User: The target is an SprT-like domain-containing protein from Armatimonadota.

Target sequence: MSRSDEVVERAALTARLWSEFDRLNLAFFDGDLTLREIRVSTRKQYGGYYRKSESLIVVSWPAYRQHGWEETINTFRHEVAHLVHLDHSRAFWTLAERLGCTKRHASPPKERSHAYCRFVYECPSCKAQLFRRKRIVRASCGRCDRAFNPAFQLRLVSSTATRQKSGEA

Starting binder: QEDLEAMTDDELLDLLDEVLGEANALLEKAEEQEESEDVSKAEYYKTQGNIQAAEARIRAIVKELNKRGISLPLPYEFSNLQ

The two are predicted to dock like this:
Amino acid sequence: MSRSDEVVERAALTARLWSEFDRLNLAFFDGDLTLREIRVSTRKQYGGYYRKSESLIVVSWPAYRQHGWEETINTFRHEVAHLVHLDHSRAFWTLAERLGCTKRHASPPKERSHAYCRFVYECPSCKAQLFRRKRIVRASCGRCDRAFNPAFQLRLVSSTATRQKSGEA
Amino acid sequence: QEDLEAMTDDELLDLLDEVLGEANALLEKAEEQEESEDVSKAEYYKTQGNIQAAEARIRAIVKELNKRGISLPLPYEFSNLQ
């Protein structure tokens, strides 16, 4: 894609997001929300962010190019909910779901798209945690000792089933 | 440990992008190791420890961003770091 075409497409994305903001604002907030700016960034490992001090929503251009509109609009709806609730509280998620945010988390940048971390391990010494999709057999805390050291063996502290959307095991 | 409080918002956001990329690469490496018969225990444990270190960095960066009123959704594999 040429630089000129990219500028046009980024402007089109921004305009489309403004249309969605106006729709959500009218439908759910009687037009009372204020958003000062929507910006597009080159950061690719997360879908965007909200900055309260500037009333600013930023979305990732590379994430949009990789995952398409449905992923980007989910991120955007998440950020619109942050205009009301800055944290990720129960009230935040209730609102986000009302706005049509159907995924709580961004897609990974590669083909690891369907796994949630079911297992949380913790170092008994430094309390650092490790999040994994699959149960690990033997590991020790790399922060306390880069070599395997049973004094710092990681302990399973949470095991939560994570449902995949596909429905097949 | 990095002095995150001294960084600008844009520097923190750039750092988060970098460390998430590193963490994802490490997760891919771990998945390849779990399917391979040729990987030593030491190599496997090193990768697991490096993942843990990267996740600790991500948690610290997100905590500092949240302190500054900046909020975002993380990829699902790191969602517990918010």
């Amino acid at each position: 894609m040429s630089r000129s075409d990219e500028v046009v497409e980024r402007a089109a994305l921004t305009a489309r997001l403004w249309s969605e903001f106006d729709r959500l604002n009218l439908a759910f907030f009687d037009g009372d929300l204020t958003l000062r700016e929507i910006r597009v960034s080159t950061r690719k490992q997360y879908g965007g962010y909200y900055r309260k001090s500037e009333s600013l929503i930023v979305v990732s251009w590379p994430a949009y190019r990789q995952h398409g509109w449905e992923e980007t609009i989910n991120t955007f709806r998440h950020e619109v909910a942050h205009l009301v609730h800055l944290d990720h509280s129960r009230a935040f998620w209730t609102l986000a779901e009302r706005l049509g945010c159907t995924k709580r988390h961004a897609s990974p940048p590669k083909e690891r798209s369907h796994a949630y971390c079911r297992f949380v391990y913790e170092c008994p010494s430094c309390k650092a945690q490790l999040f994994r999709r699959k149960r690990i057999v033997r590991a020790s805390c790399g922060r306390c000792d880069r070599a395997f050291n049973p004094a710092f063996q990681l302990r399973l502290v949470s095991s939560t089933a994570t449902r995949q959307k596909s429905g097949e095991a | 440990q990095e002095d995150l409080e001294a960084m600008t918002d844009d520097e923190l956001l750039d750092l988060l992008d970098e460390v998430l990329g590193e963490a994802n690469a490490l997760l891919e490496k771990a998945e390849e190791q779990e399917e391979s018969e040729d990987v030593s225990k030491a190599e496997y444990y090193k990768t697991q420890g490096n993942i843990q270190a990267a996740e600790a960095r991500i948690r610290a960066i997100v905590k500092e961003l949240n302190k500054r009123g900046i909020s975002l959704p993380l990829p699902y594999e790191f969602s517990n770091l918010q």

Reply: All structures and outcomes here are computed predictions, untested by experiment.

User: What does Glu55→Asp do in the binder's second helix?

Reply: Glu55 has no stable contact with the target, and shortening it is predicted to leave binding about the same. The pose shifts, but Asp55 finds no partner either. The starting binder remains the working design.

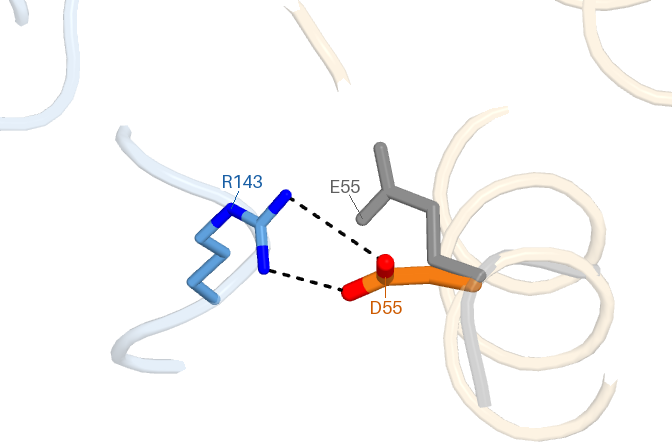
Glu55→Asp with target Arg143, showing the old side chain in gray, the new one in orange and the target in blue. In every panel, a dashed line is a polar contact in that particular model; the discussion ignores those that don't recur across predictions.

User: What about Leu13→Glu with Glu77→Lys?

Reply: Leu13, in the first helix, rests against target Arg43, Tyr46 and Tyr49, while loop residue Glu77 has no lasting contact. The pair is predicted to impair binding greatly and is dropped. Glu13 forms salt bridges with target Arg43 and Arg51 but stops packing against Tyr46, and Lys77 stays free. Charge may be a poor replacement for leucine's nonpolar surface, though neither substitution is isolated.

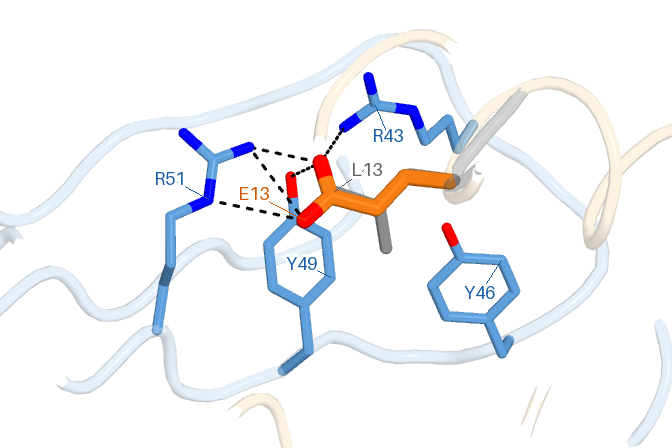
Leu13→Glu with target Arg43, Tyr46, Tyr49 and Arg51.

User: And Asp17→Ile?

Reply: Asp17, on the first helix, lies against target Arg43 and Gln45 and hydrogen-bonds to the backbone of Lys44 and Gln45. Isoleucine is predicted to impair binding severely, so aspartate stays. The variant cannot be placed reliably, probably because a hydrocarbon side chain cannot supply those anchoring bonds.

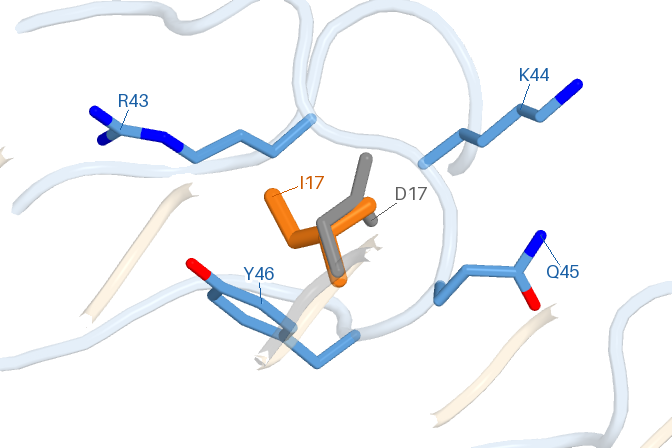
Asp17→Ile overlaid on the earlier pose, with target Arg43, Lys44, Gln45 and Tyr46.

User: How do Ile51→Tyr, Ile70→Tyr and Tyr76→Asn fare together?

Reply: Ile51 in the second helix has no regular partner. Ile70, on the binder's strand, contacts target Tyr49 and Arg51, and loop residue Tyr76 meets target His105 and Pro108, with a backbone bond to Ala106. This step is predicted to impair binding sharply and is discarded. No dependable pose emerges. Crowding at position 70 or losing the ring at 76 could contribute, but the effects cannot be separated.

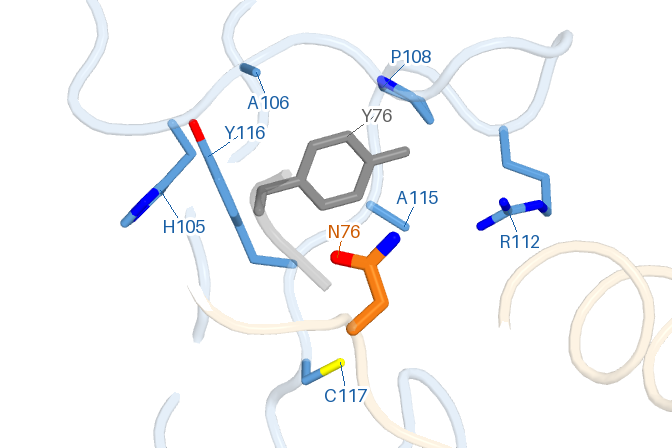
Tyr76→Asn overlaid on the earlier pose, with target residues including His105, Ala106 and Pro108.

User: What happens with Glu28→Asp and Pro75→Ser?

Reply: Glu28 in the first helix only grazes target Arg112, as loop residue Pro75 does target Gln45, His105 and Ala106. Together, the substitutions are predicted to improve binding, and both enter the working design. In a shifted pose, Asp28 forms a salt bridge with target Arg112 and Ser75 settles against target Pro108. Either firmer contact might account for the gain.

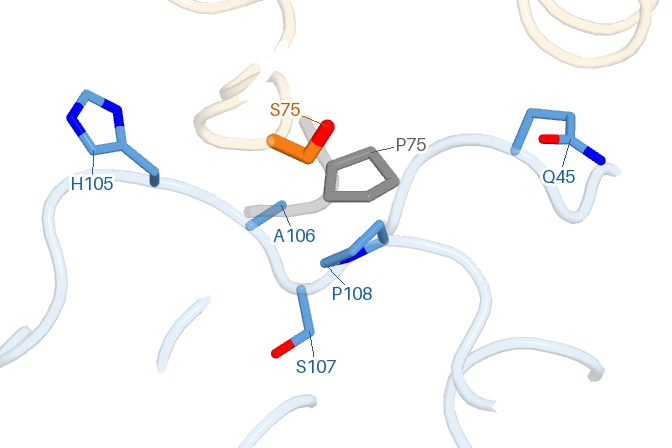
Pro75→Ser with target Gln45 and His105 through Pro108.

User: What about Leu13→Arg with Glu34→Lys?

Reply: Leu13 sits against target Arg43, Tyr46 and Tyr49, and Glu34, farther along the same helix, brushes target Arg118. The combination is predicted to impair binding greatly and is not kept. Its placement is uncertain, but both substitutions put positive charge near target arginines, so repulsion is plausible.

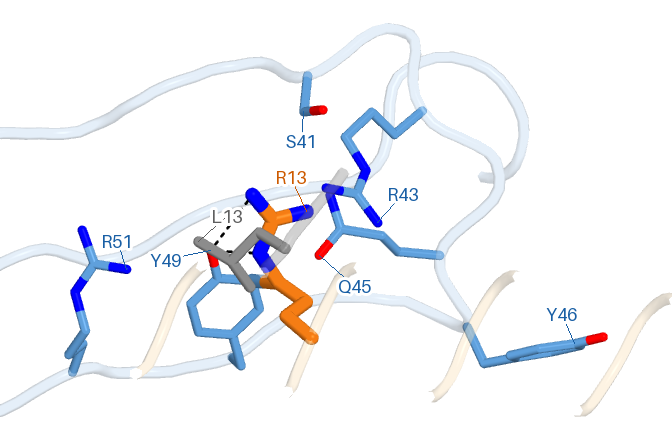
Leu13→Arg with target residues including Arg43, Tyr46, Tyr49 and Arg51.

User: And Pro73→Phe?

Reply: Pro73, on the strand, touches target His78. Phenylalanine is predicted to improve binding and joins the working design. It packs among target Thr75, His78, Arg104, His105 and Ala106, and its backbone bonds to those of Gly47 and Gly48. The ring probably fills space that proline leaves empty, while the backbone gains the amide hydrogen that proline lacks.

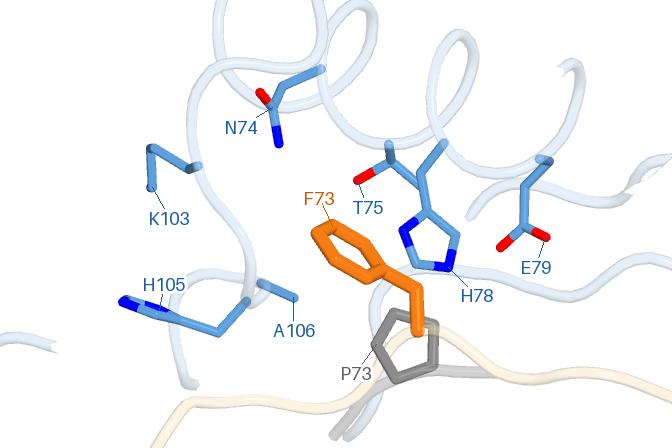
Pro73→Phe with target residues including Thr75, His78, His105 and Ala106.

User: What do Glu35→Leu and Gly69→Ser do?

Reply: Glu35 in the first helix has no persistent contact, and Gly69, just before the strand, shares a backbone hydrogen bond with target Lys52. Predicted binding is essentially unchanged, so neither is adopted. Leu35 reaches target Leu130, and Ser69 keeps the bond while leaning on target Lys52. These additions apparently bring little net benefit.

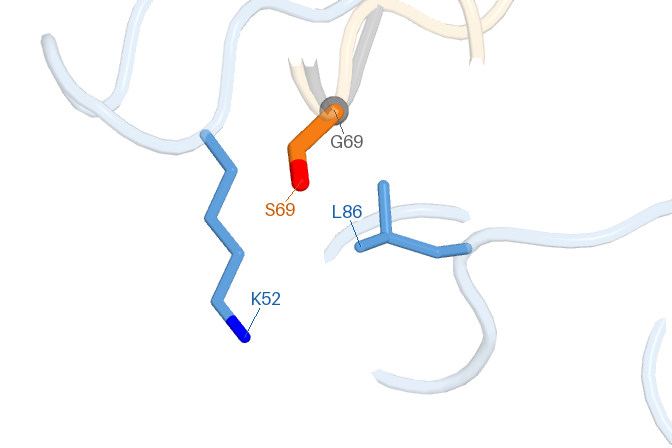
Gly69→Ser with target Lys52 and Leu86.

User: How about Leu72→Ile with Ser75→Pro?

Reply: Strand residue Leu72 lies against target Tyr46 and Tyr49, with a backbone hydrogen bond to His88, while Ser75 touches target Pro108. The step is predicted to be neutral, and the working design stands. Ile72 keeps both tyrosines but loses the bond, and Pro75 meets target Tyr46. This tolerance suggests that serine at 75 is not essential.

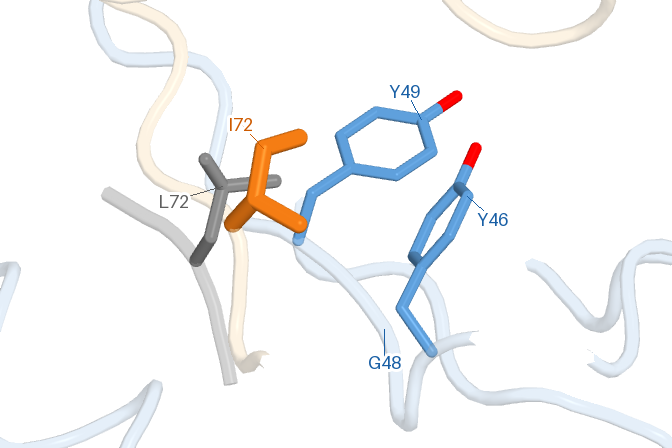
Leu72→Ile with target Tyr46, Gly48 and Tyr49.

User: What about Leu20→Gln, Ser75→Trp and Gln82→His?

Reply: Leu20 in the first helix covers target Gln45 and Tyr46, Ser75 contacts target Pro108, and the terminal Gln82 touches target His88. The trio is predicted to impair binding severely and is set aside. Trp75 spreads over target Gln45, Ala106, Pro108, Pro109 and Arg112, and Gln20 bonds to the target's Gln45 backbone, but His82 has no partner. Binder positions 13, 16 and 20 all stop packing against target Tyr46, which may outweigh the gains.

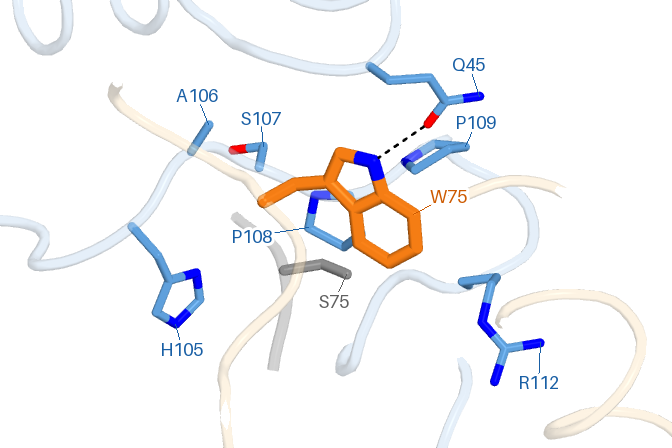
Ser75→Trp with target residues including Gln45, Pro108, Pro109 and Arg112.

User: And Gln52→Asp?

Reply: Gln52, in the second helix, makes no sustained contact. Binding is predicted to stay about level, so the substitution is not taken up here. Asp52 also lacks a partner in this pose, which probably explains the result.

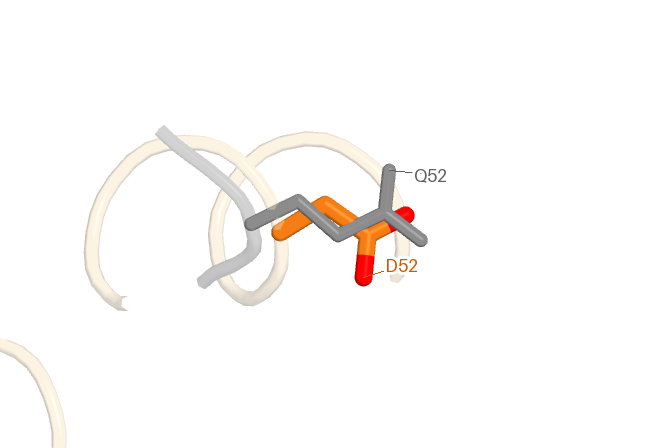
Gln52→Asp, with no target residue near enough to draw.

User: What comes of Ser71→Tyr with Asn80→Gln?

Reply: Ser71 on the strand pairs with the backbone of target Tyr50, touches His82 and bonds to the Leu86 backbone. Asn80, in the binder's tail, is unengaged. Little change in binding is predicted, and neither is retained. Tyr71 keeps the pairing and rests on target His82 and Leu86, while Gln80 reaches target Arg143. The backbone at 71 may matter more than the side chain.

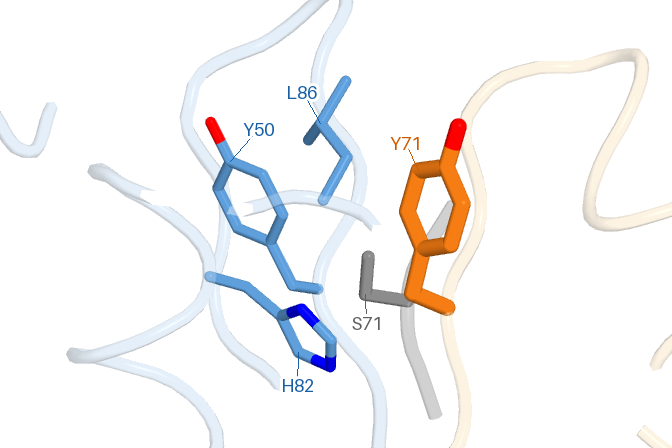
Ser71→Tyr with target Tyr50, His82 and Leu86.

User: How do Gly21→Asp and Leu72→Met fare?

Reply: Gly21 in the first helix scarcely reaches target Gln45, and Leu72 engages target Tyr46, Tyr49 and His88. This pair is predicted to impair binding and is dropped. Asp21 hydrogen-bonds to target Gln45, and Met72 keeps the tyrosines but not the histidine. Binder Leu13 and Leu74 lose their packing against target Tyr46, so either substitution may be disturbing the fit there.

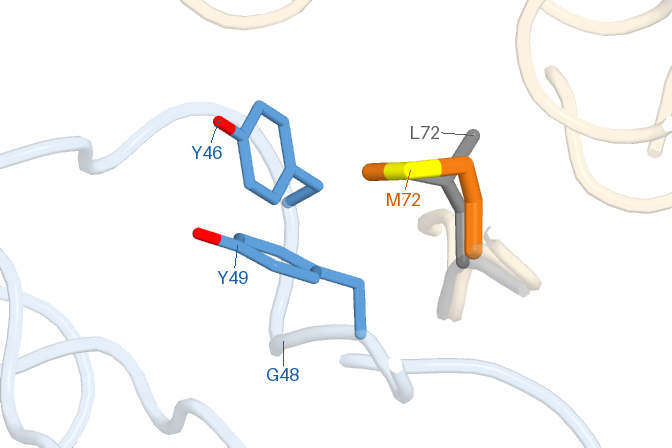
Leu72→Met with target Tyr46, Gly48 and Tyr49.

User: What about Asp10→Glu?

Reply: Asp10, early in the first helix, forms salt bridges with target Arg43 and Arg51. Predicted binding hardly moves, and aspartate stays. Glu10 preserves both bridges, suggesting that charge counts for more than length here.

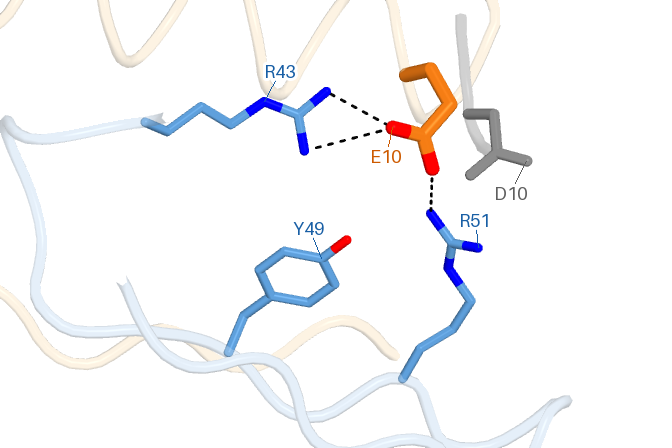
Asp10→Glu with target Arg43, Tyr49 and Arg51.

User: And Gln48→Ile?

Reply: Gln48, in the second helix, has no consistent target contact. Isoleucine is predicted to impair binding and is not kept. It finds no partner either, though the pose shifts and contacts elsewhere come and go. They offer no clear explanation.

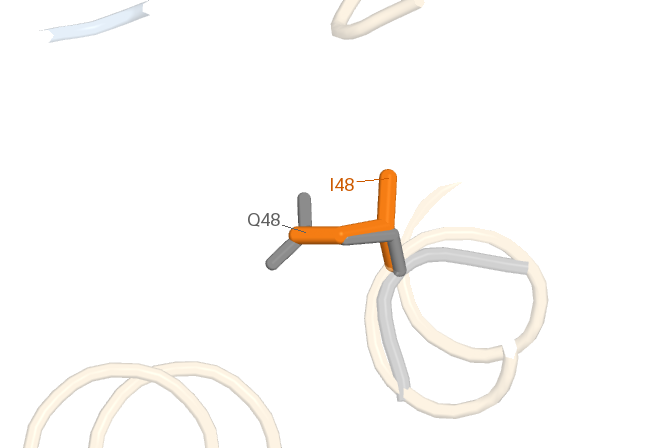
Gln48→Ile, with no target residue near enough to draw.

User: What do Glu35→Ala, Asp38→Ser and Gln52→Asp do together?

Reply: These positions lie in the first helix, the following loop and the second helix, and none holds a stable target contact. The combination is predicted to improve binding, and all three enter the working design. In a shifted pose, Asp52 forms salt bridges with target Arg133 and Lys134, Ala35 skims target Lys165, and Ser38 stays free. Binder Asn24 and Leu27 also engage target Arg112. Since Gln52→Asp alone is neutral, the gain seems to need at least one of the other substitutions, perhaps to let the helices settle against this basic surface.

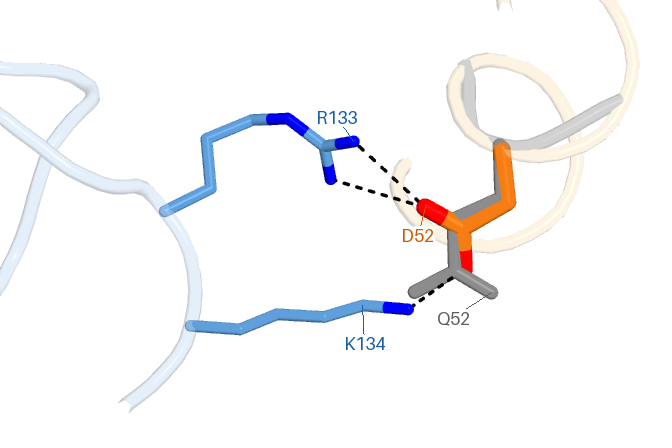
Gln52→Asp with target Arg133 and Lys134.

User: Which design is best overall?

Reply: The working design carrying Glu28→Asp, Glu35→Ala, Asp38→Ser, Gln52→Asp, Pro73→Phe and Pro75→Ser. Together these are predicted to improve binding greatly over the start, with a confidently modelled interface.

Final binder: QEDLEAMTDDELLDLLDEVLGEANALLDKAEEQEASESVSKAEYYKTQGNIDAAEARIRAIVKELNKRGISLFLSYEFSNLQ

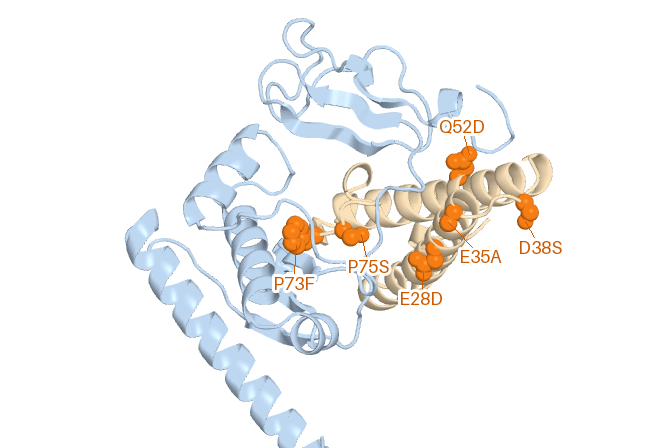
The final complex, with the target in pale blue, the binder in pale orange and side chains that differ from the start as orange spheres.

User: What does this target want from a binder?

Reply: The predictions favor nonpolar packing flanked by well-placed acidic residues. Binder Leu13, Leu16, Leu20, Ile70, Leu72 and Leu74 cover the patch formed by target Tyr46 and Tyr49. The binder's strand and adjoining loops supply backbone hydrogen bonds at 69, 71, 73 and 74, with some side-chain freedom at 69 and 71. Phenylalanine is preferred to proline at 73, beside target His78 and His105.

Among the binder's acids, those at 9, 10 and 14 face target Arg43 or Arg51, and Asp17 holds the target backbone at Lys44 and Gln45. Asp28 pairs with target Lys110 and Arg112, and Asp52 with target Arg133 and Lys134, though both are favored only as parts of combinations.

The predictions argue most directly against replacing Asp17 with a hydrophobic residue, and also disfavor isoleucine at 48. Combined steps suggest avoiding either charge at 13, polarity at 20 and positive residues near the target's arginines. Extra contacts alone do not ensure better predicted binding, especially when the first helix gives up its cover of target Tyr46.